Biochemist: The target is dihydroneopterin aldolase from Gallionellaceae: MPHVQRHEGIKLFAIIGVYEWEREAVRPLVFDVQLASERPLDLDRVEVAGRLSDWLIPCRYRLLEAQAEYLAQCMFRHWACSRVVLGIEKPGALGELARVGIRIARTR

The starting antibody Fv, numbered sequentially along each chain, is: VH: QVQLVQSGAEVKKPGASVKVSCKAFGYTFTEYIIHWVRQAPGQGLEWVGWIKPEKGITNYAQKFQGRVTMTRDTSISTAYMELSRLRSDDTAVYYCARFDSAFLRHDIWGQGTMVTVSS VL: DIQMTQSPSSVSASVGDRVTIACRASESFEFGVNWYQQRPGKAPQLLIYAASRLQSGVPSRFSGSGSGTDFTLTINSLQPEDFATYYCQQANVPFVTFGGGTKLEIK

This is the structural model for those sequences.
Amino acid sequence: MPHVQRHEGIKLFAIIGVYEWEREAVRPLVFDVQLASERPLDLDRVEVAGRLSDWLIPCRYRLLEAQAEYLAQCMFRHWACSRVVLGIEKPGALGELARVGIRIARTR
Amino acid sequence: QVQLVQSGAEVKKPGASVKVSCKAFGYTFTEYIIHWVRQAPGQGLEWVGWIKPEKGITNYAQKFQGRVTMTRDTSISTAYMELSRLRSDDTAVYYCARFDSAFLRHDIWGQGTMVTVSS
Amino acid sequence: DIQMTQSPSSVSASVGDRVTIACRASESFEFGVNWYQQRPGKAPQLLIYAASRLQSGVPSRFSGSGSGTDFTLTINSLQPEDFATYYCQQANVPFVTFGGGTKLEIK
Repeated sequence: MPHVQRHEGIKLFAIIGVYEWEREAVRPLVFDVQLASERPLDLDRVEVAGRLSDWLIPCRYRLLEAQAEYLAQCMFRHWACSRVVLGIEKPGALGELARVGIRIARTR
Repeated sequence: QVQLVQSGAEVKKPGASVKVSCKAFGYTFTEYIIHWVRQAPGQGLEWVGWIKPEKGITNYAQKFQGRVTMTRDTSISTAYMELSRLRSDDTAVYYCARFDSAFLRHDIWGQGTMVTVSS
Repeated sequence: DIQMTQSPSSVSASVGDRVTIACRASESFEFGVNWYQQRPGKAPQLLIYAASRLQSGVPSRFSGSGSGTDFTLTINSLQPEDFATYYCQQANVPFVTFGGGTKLEIK
């Protein structure tokens, strides 16, 4: 049976977007991370958030999809996990009644 | 022991440039980000920017964009900050600080370098 | 644009007192805030990270609390070496914002 851990609602900042003004400043993003592994990982939430934040430093992706693919690969390279489910939301992108985001699932 | 040691005080005239060095000891230089933070006399801390030493990737506060250049020499574990077109309000102590990106904290600070800009 | 507001800007207290310093961020962040102590003429030193985690080597009389946008640093039983300026910080990679500082003076 795989071991699964969840770290949901991680609010971090990154450069994301297609418009020039979006690329001049960081934006809040909310991350939901699910990691599956054959052995327990027991990751500290602060360390998970810190690694995500560090991997975001070089990111200048225009689309959430490209950013999500990149982050999933970072997780596979850094942790001994076999499956990643990653959600990324841009809070307030379409007002408070709509959320813009993506959710991907990848297996090593 | 882990420490950061900075170059000595500088006195400059307006319009000149200054380059401050920050040498790392006791840890793997390329594994941590180096931030630069300044403090004008009697004032608070002001973030200038950072450099990621492995590939030299930088990010600067908007206020300094176009006037600051951060570099490093990984062979001697040293980071540099160069500030050009100096003016009197650039008078400050300039600190380098090691940034632990796993926990988003500045855990080791250099002793500071006083830069005085006066006619 | 993230702003950090500290209060009070200064406080007078006596050795043995309990002091609380407040910090408000304009936006929340997963890590909350870090707290730094700066003694006169010295570089800042990290006290608290991730809102409430005590840095190694920091005395247990220091504690941090808070969540969302409102944070506090508490110093229990002030010692003479605690008279310094305290800064909160939000390290919102790729940029960093410091609070304006709180100067703690001997009464």

Structural biologist: All structures and binding effects here are computed estimates, untested by experiment.

Biochemist: Does mutating heavy Trp50 to Val, in CDR-H2, sacrifice binding strength?

Structural biologist: No, predicted strength is preserved. Trp50 rests against target Ile57, whereas valine makes no lasting contact. Heavy Phe103 also loses target Glu47, but heavy Ile57 and Leu104 pick up target Pro58 and Gly50, which may compensate. The starting design remains the template.

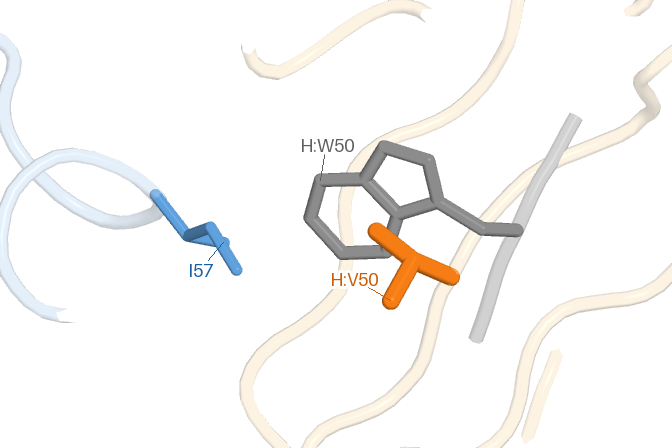
Heavy Trp50 to Val near target Ile57, with the old side chain gray, the new one orange and the target's residues blue. In every panel, a dashed line is a polar contact in that particular model; the description keeps to bonds found in a majority of the models.

Biochemist: Briefly: light Ser28 to Glu, in CDR-L1, and binding?

Structural biologist: No appreciable effect is predicted. Serine's hydrogen bonds to target Lys11 give way to a salt bridge with the same lysine, apparently an even trade. The template keeps serine.

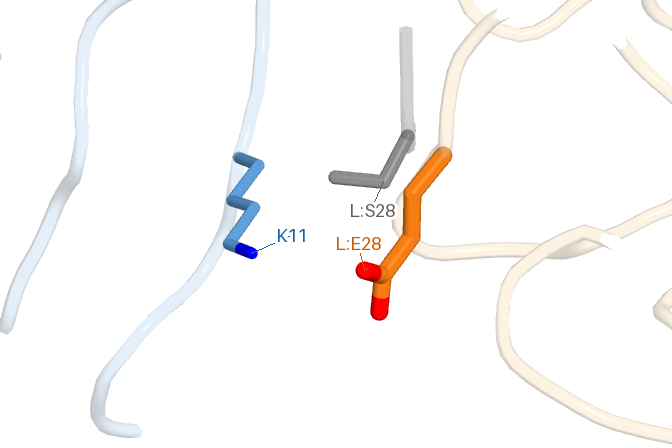
Light Ser28 to Glu beside target Lys11.

Biochemist: Is heavy Ile57 to Val an improvement or a regression over the template?

Structural biologist: Neither; it is predicted to perform on par and isn't kept. This CDR-H2 isoleucine only grazes target Pro58, so the shorter valine, with no persistent contact, probably gives up little.

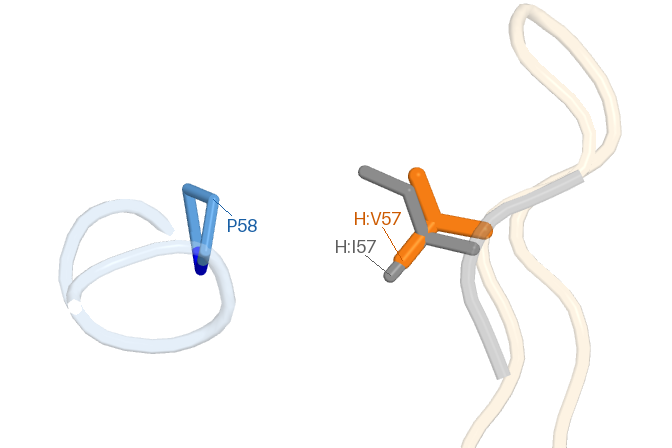
Heavy Ile57 to Val near target Pro58.

Biochemist: Does light Ser28 to Ala sacrifice binding strength?

Structural biologist: No, modeled strength holds. Alanine loses the side-chain hydrogen bond to target Lys11 but retains the backbone one, suggesting the hydroxyl is dispensable. The template is unchanged.

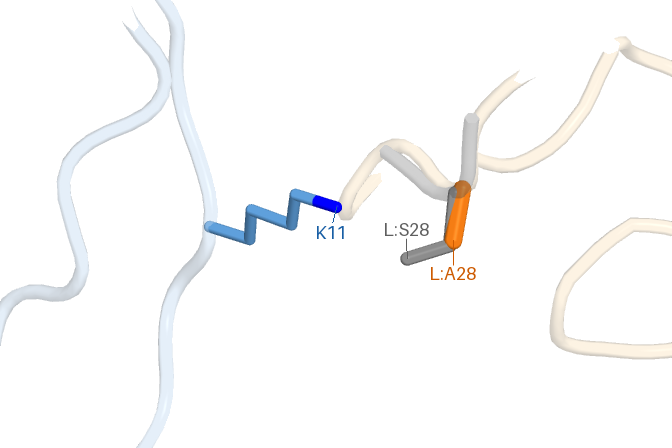
Light Ser28 to Ala beside target Lys11.

Biochemist: Briefly: heavy Lys52 to Tyr with light Val93 to Asp, and binding?

Structural biologist: The pair severely impairs predicted binding and is dropped. Tyrosine cannot form the salt bridge from Lys52, in CDR-H2, to target Asp54. Aspartate puts a charge where Val93, in CDR-L3, meets the hydrophobic target Ile57. Either could hurt, and the variant has no reliable modeled placement to show new contacts.

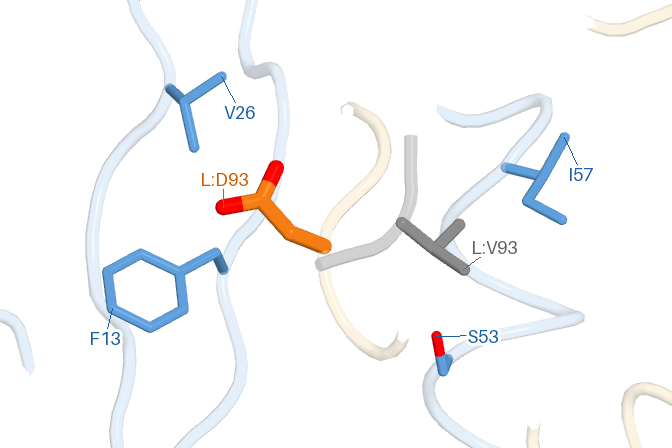
Light Val93 to Asp among target Phe13, Val26, Ser53 and Ile57.

Biochemist: Is light Arg53 to Lys, in CDR-L2, an improvement or a regression?

Structural biologist: A large predicted regression, so arginine stays. It forms a salt bridge with target Asp44 and lies against target Val46. Lysine's contacts are uncertain, but since it keeps the charge, I infer that arginine's reach or flat guanidinium group matters.

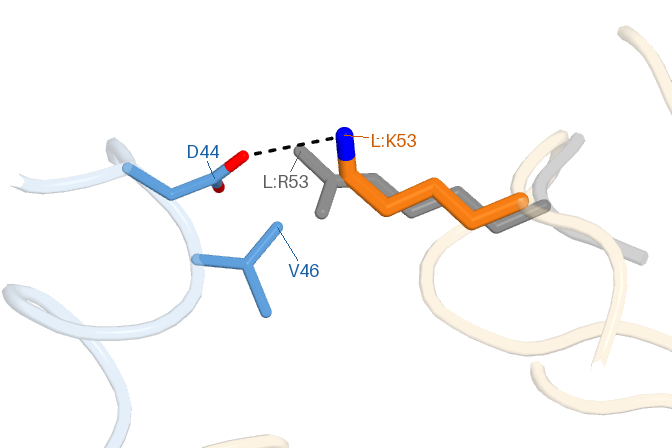
Light Arg53 to Lys with target Asp44 and Val46.

Biochemist: Does heavy Ala102 to Leu with light Val93 to Tyr sacrifice binding strength?

Structural biologist: Yes, predicted strength falls, and the template stands. Ala102, in CDR-H3, brushes target Val46, Glu47, Gly50 and Arg51, while Val93 meets target Ile57. Bulkier residues might crowd this target helix, but the new arrangement is unclear, and neither mutation can be singled out.

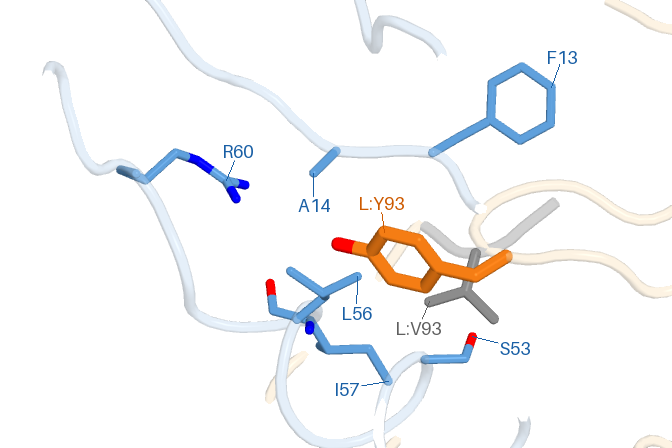
Light Val93 to Tyr with nearby target residues, including Phe13, Ser53, Ile57 and Arg60.

Biochemist: Briefly: heavy Leu104 to Thr with light Arg53 to Asn, and binding?

Structural biologist: This step greatly impairs computed binding and is set aside. Leu104, in CDR-H3, leans on target Ser53, and threonine is shorter and more polar. Neutral asparagine cannot replace arginine's salt bridge to target Asp44. Both could contribute, though no dependable structure emerges.

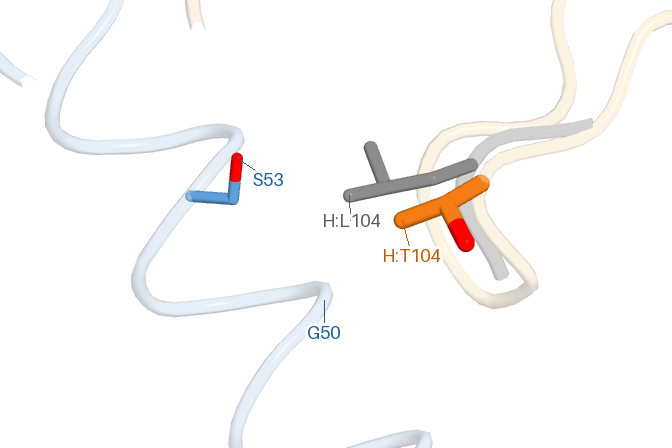
Heavy Leu104 to Thr, overlaid on the template's pose, near target Gly50 and Ser53.

Biochemist: Is light Glu30 to Leu an improvement or a regression?

Structural biologist: A steep regression in the predictions, so glutamate stays. This CDR-L1 residue touches target Ile10, shares a backbone hydrogen bond with target Lys11 and forms a salt bridge with target Arg45. Leucine's placement is uncertain, but it cannot pair with that charge, which is the likeliest cost.

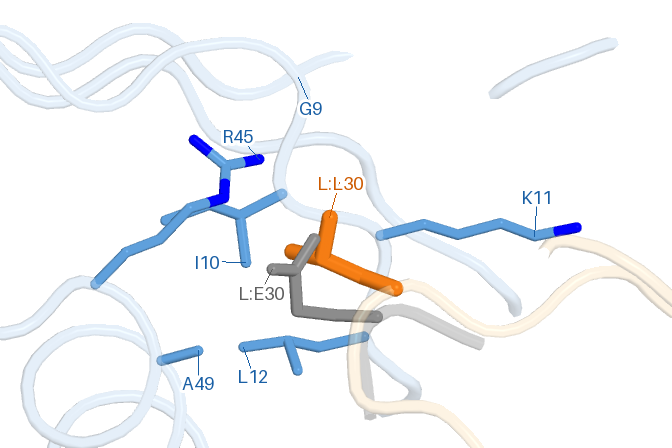
Light Glu30 to Leu, overlaid on the template's pose, near target Ile10, Lys11 and Arg45.

Biochemist: Does light Val93 to Leu with light Phe95 to Trp sacrifice binding strength?

Structural biologist: No, expected strength is about the same. In CDR-L3, position 93 switches from target Ile57 to Phe13, and tryptophan keeps phenylalanine's contact with target Val26. Light Glu27 and Phe29 lose target Phe13, and light Ser28 loses a hydrogen bond to target Lys11. Hydrophobic contact seems merely redistributed, and neither mutation is kept.

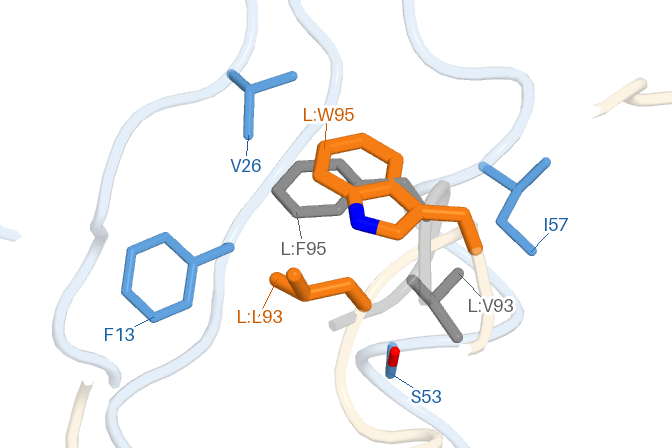
Light Val93 to Leu and Phe95 to Trp with target Phe13, Val26, Ser53 and Ile57.

Biochemist: Briefly: light Phe31 to Asp and binding?

Structural biologist: It sharply impairs predicted binding, so phenylalanine stays. This CDR-L1 ring covers target Leu12, Val46, Ala49 and Gly50. The variant cannot be positioned reliably, but a small, charged side chain is presumably a poor match for that nonpolar patch.

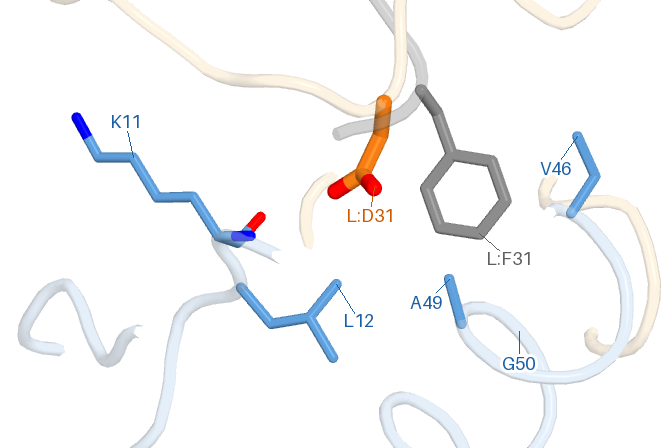
Light Phe31 to Asp, overlaid on the template's pose, near target Leu12, Val46, Ala49 and Gly50.

Biochemist: Is light Glu27 to Leu with light Arg53 to Val an improvement or a regression?

Structural biologist: A major predicted regression, leaving the template as it is. Glu27, in CDR-L1, lies against target Phe13, and Arg53 engages target Asp44 and Val46; their replacements' contacts are unresolved. Losing arginine could suffice, given the lysine result, but leucine's share is unknown.

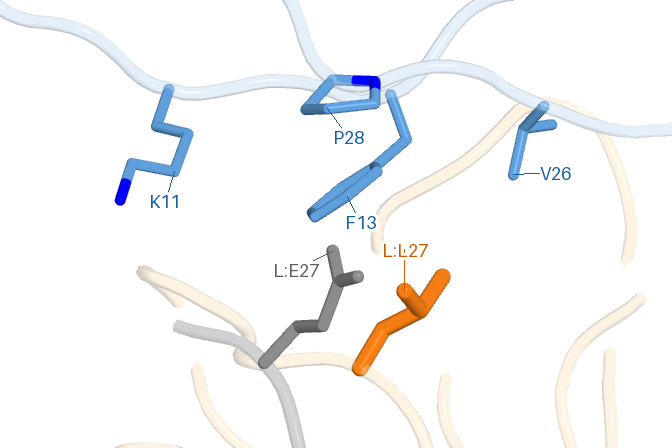
Light Glu27 to Leu near target Lys11, Phe13, Val26 and Pro28.

Biochemist: Does light Val93 to Ser sacrifice binding strength?

Structural biologist: No, predicted strength improves, and this becomes the template. Serine gives up target Ile57 and only skims target Phe13 and Val26. Meanwhile, heavy Ala102 gains a backbone hydrogen bond with target Glu47, and heavy Phe103 and Leu104 reach target Asp44 and Gly50. Light Ser28 and Glu30 lose hydrogen bonds to target Lys11, and Glu30 leaves target Ile10. Perhaps the smaller residue lets CDR-H3 settle against the helix.

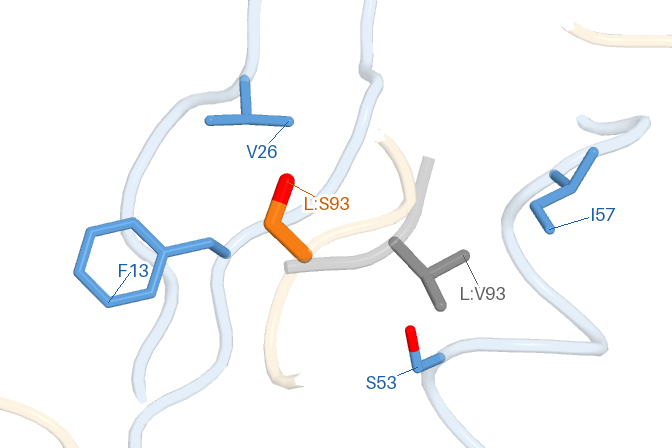
Light Val93 to Ser among target Phe13, Val26, Ser53 and Ile57.

Biochemist: Briefly: heavy His106 to Ile, in CDR-H3, and binding?

Structural biologist: It improves modeled binding and joins light Ser93 in the template. Neither histidine nor isoleucine holds a target contact, so the effect appears indirect. Light Asn92 gains a backbone hydrogen bond with target Phe13, while light Glu30 and Ala50 settle against target Arg45 and Val46. Heavy Ala102 and Phe103 lose their newly gained contacts, and light Phe31 loses one with target Ile10. The contacts don't reveal what causes these shifts.

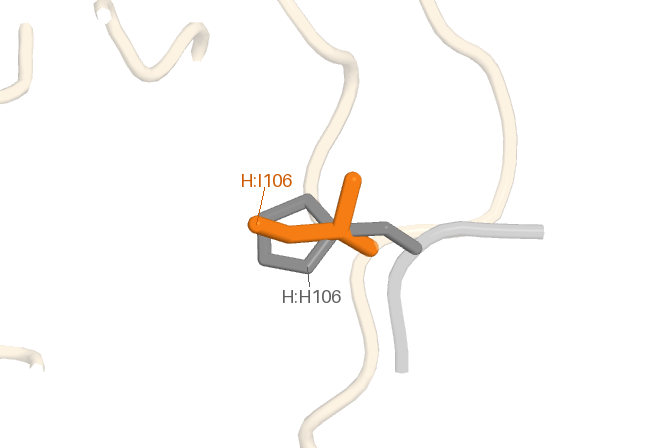
Heavy His106 to Ile, with no target residue close enough to draw.

Biochemist: Is heavy Phe103 to Pro with light Ser93 to Asn an improvement or a regression over that template?

Structural biologist: A large computed regression, so neither is kept. In CDR-H3, proline retains phenylalanine's contact with target Val46 but loses Glu47. Position 93 leaves target Phe13 to hydrogen-bond with target Ser53 and touch Ile57. Light Glu30 regains target Ile10 and Lys11, and light Phe31 gains target Gly50, but light Ala50 and Asn92 lose their recent gains. Proline may distort its loop, or asparagine may shift CDR-L3; this step cannot separate them.

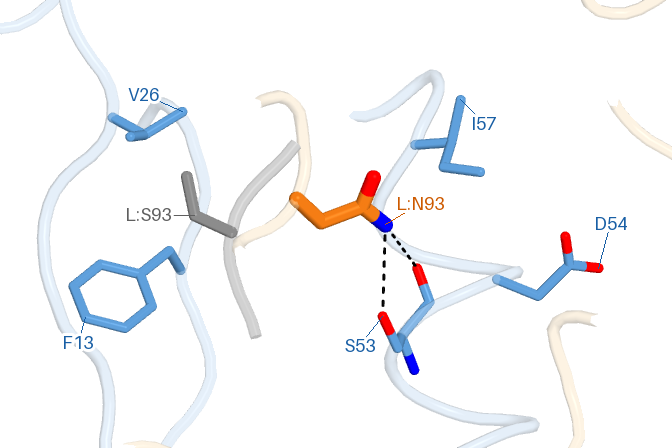
Light Ser93 to Asn among target Phe13, Val26, Ser53, Asp54 and Ile57.

Biochemist: Does heavy Phe103 to Ala with light Phe29 to Ile sacrifice binding strength?

Structural biologist: No, predicted strength improves, and both enter the template. Phe103 rests on target Val46 and Glu47, whereas alanine just brushes Val46. In CDR-L1, isoleucine likewise loosens contact with target Phe13. Light Phe31 gains target Ile10 and light Pro94 gains target Ala14, while light Glu30 loses its packing against target Arg45. Trimming the rings may let neighbors fit better, but neither mutation can take the credit alone.

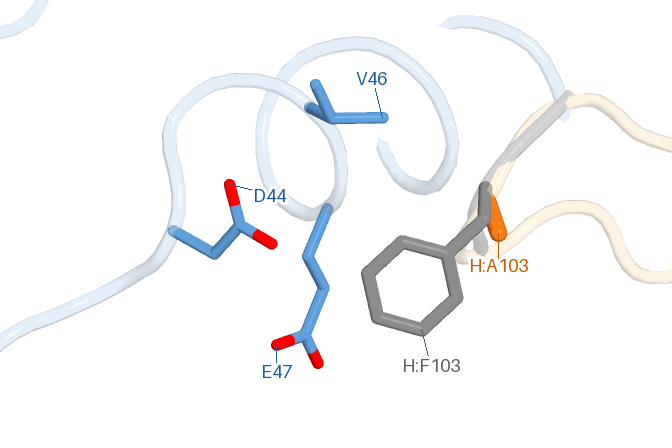
Heavy Phe103 to Ala near target Asp44, Val46 and Glu47.

Biochemist: Which design is best overall?

Structural biologist: The one carrying heavy Ala103 and Ile106 with light Ile29 and Ser93, predicted to bind far better than the start: VH: QVQLVQSGAEVKKPGASVKVSCKAFGYTFTEYIIHWVRQAPGQGLEWVGWIKPEKGITNYAQKFQGRVTMTRDTSISTAYMELSRLRSDDTAVYYCARFDSAALRIDIWGQGTMVTVSS VL: DIQMTQSPSSVSASVGDRVTIACRASESIEFGVNWYQQRPGKAPQLLIYAASRLQSGVPSRFSGSGSGTDFTLTINSLQPEDFATYYCQQANSPFVTFGGGTKLEIK

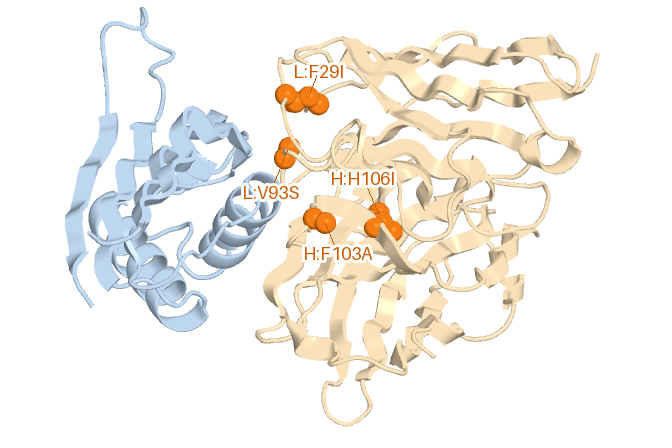
The whole final complex, with the target pale blue, the binder pale orange and side chains that differ from the start as orange spheres.

Biochemist: What does this target want from a binder?

Structural biologist: The predictions favor a nonpolar contact flanked by matched charges: aromatic light Phe31 against target Ile10, Val46 and Ala49, acidic light Glu30 opposite target Arg45, and light Arg53 opposite target Asp44. Each suffers badly from the single substitution tried, even arginine to lysine.

Around them, the model places light Pro94 and Phe95 on hydrophobic target Ile15 and Val26, bonds the backbone of light Asn92 to target Phe13, and pairs heavy Lys52 and Ser101 with target Asp54, though no step isolates these. Light 28 and heavy 50 and 57 tolerate the changes tried.

The predictions also favor a small serine at light 93, isoleucine at heavy 106, and the smaller heavy Ala103 and light Ile29 together. They argue against removing the light chain's salt bridges or putting a charge on the nonpolar patch. Less certainly, because the mutations come in pairs, they disfavor proline at heavy 103, extra bulk at heavy 102, and aspartate, asparagine or tyrosine at light 93.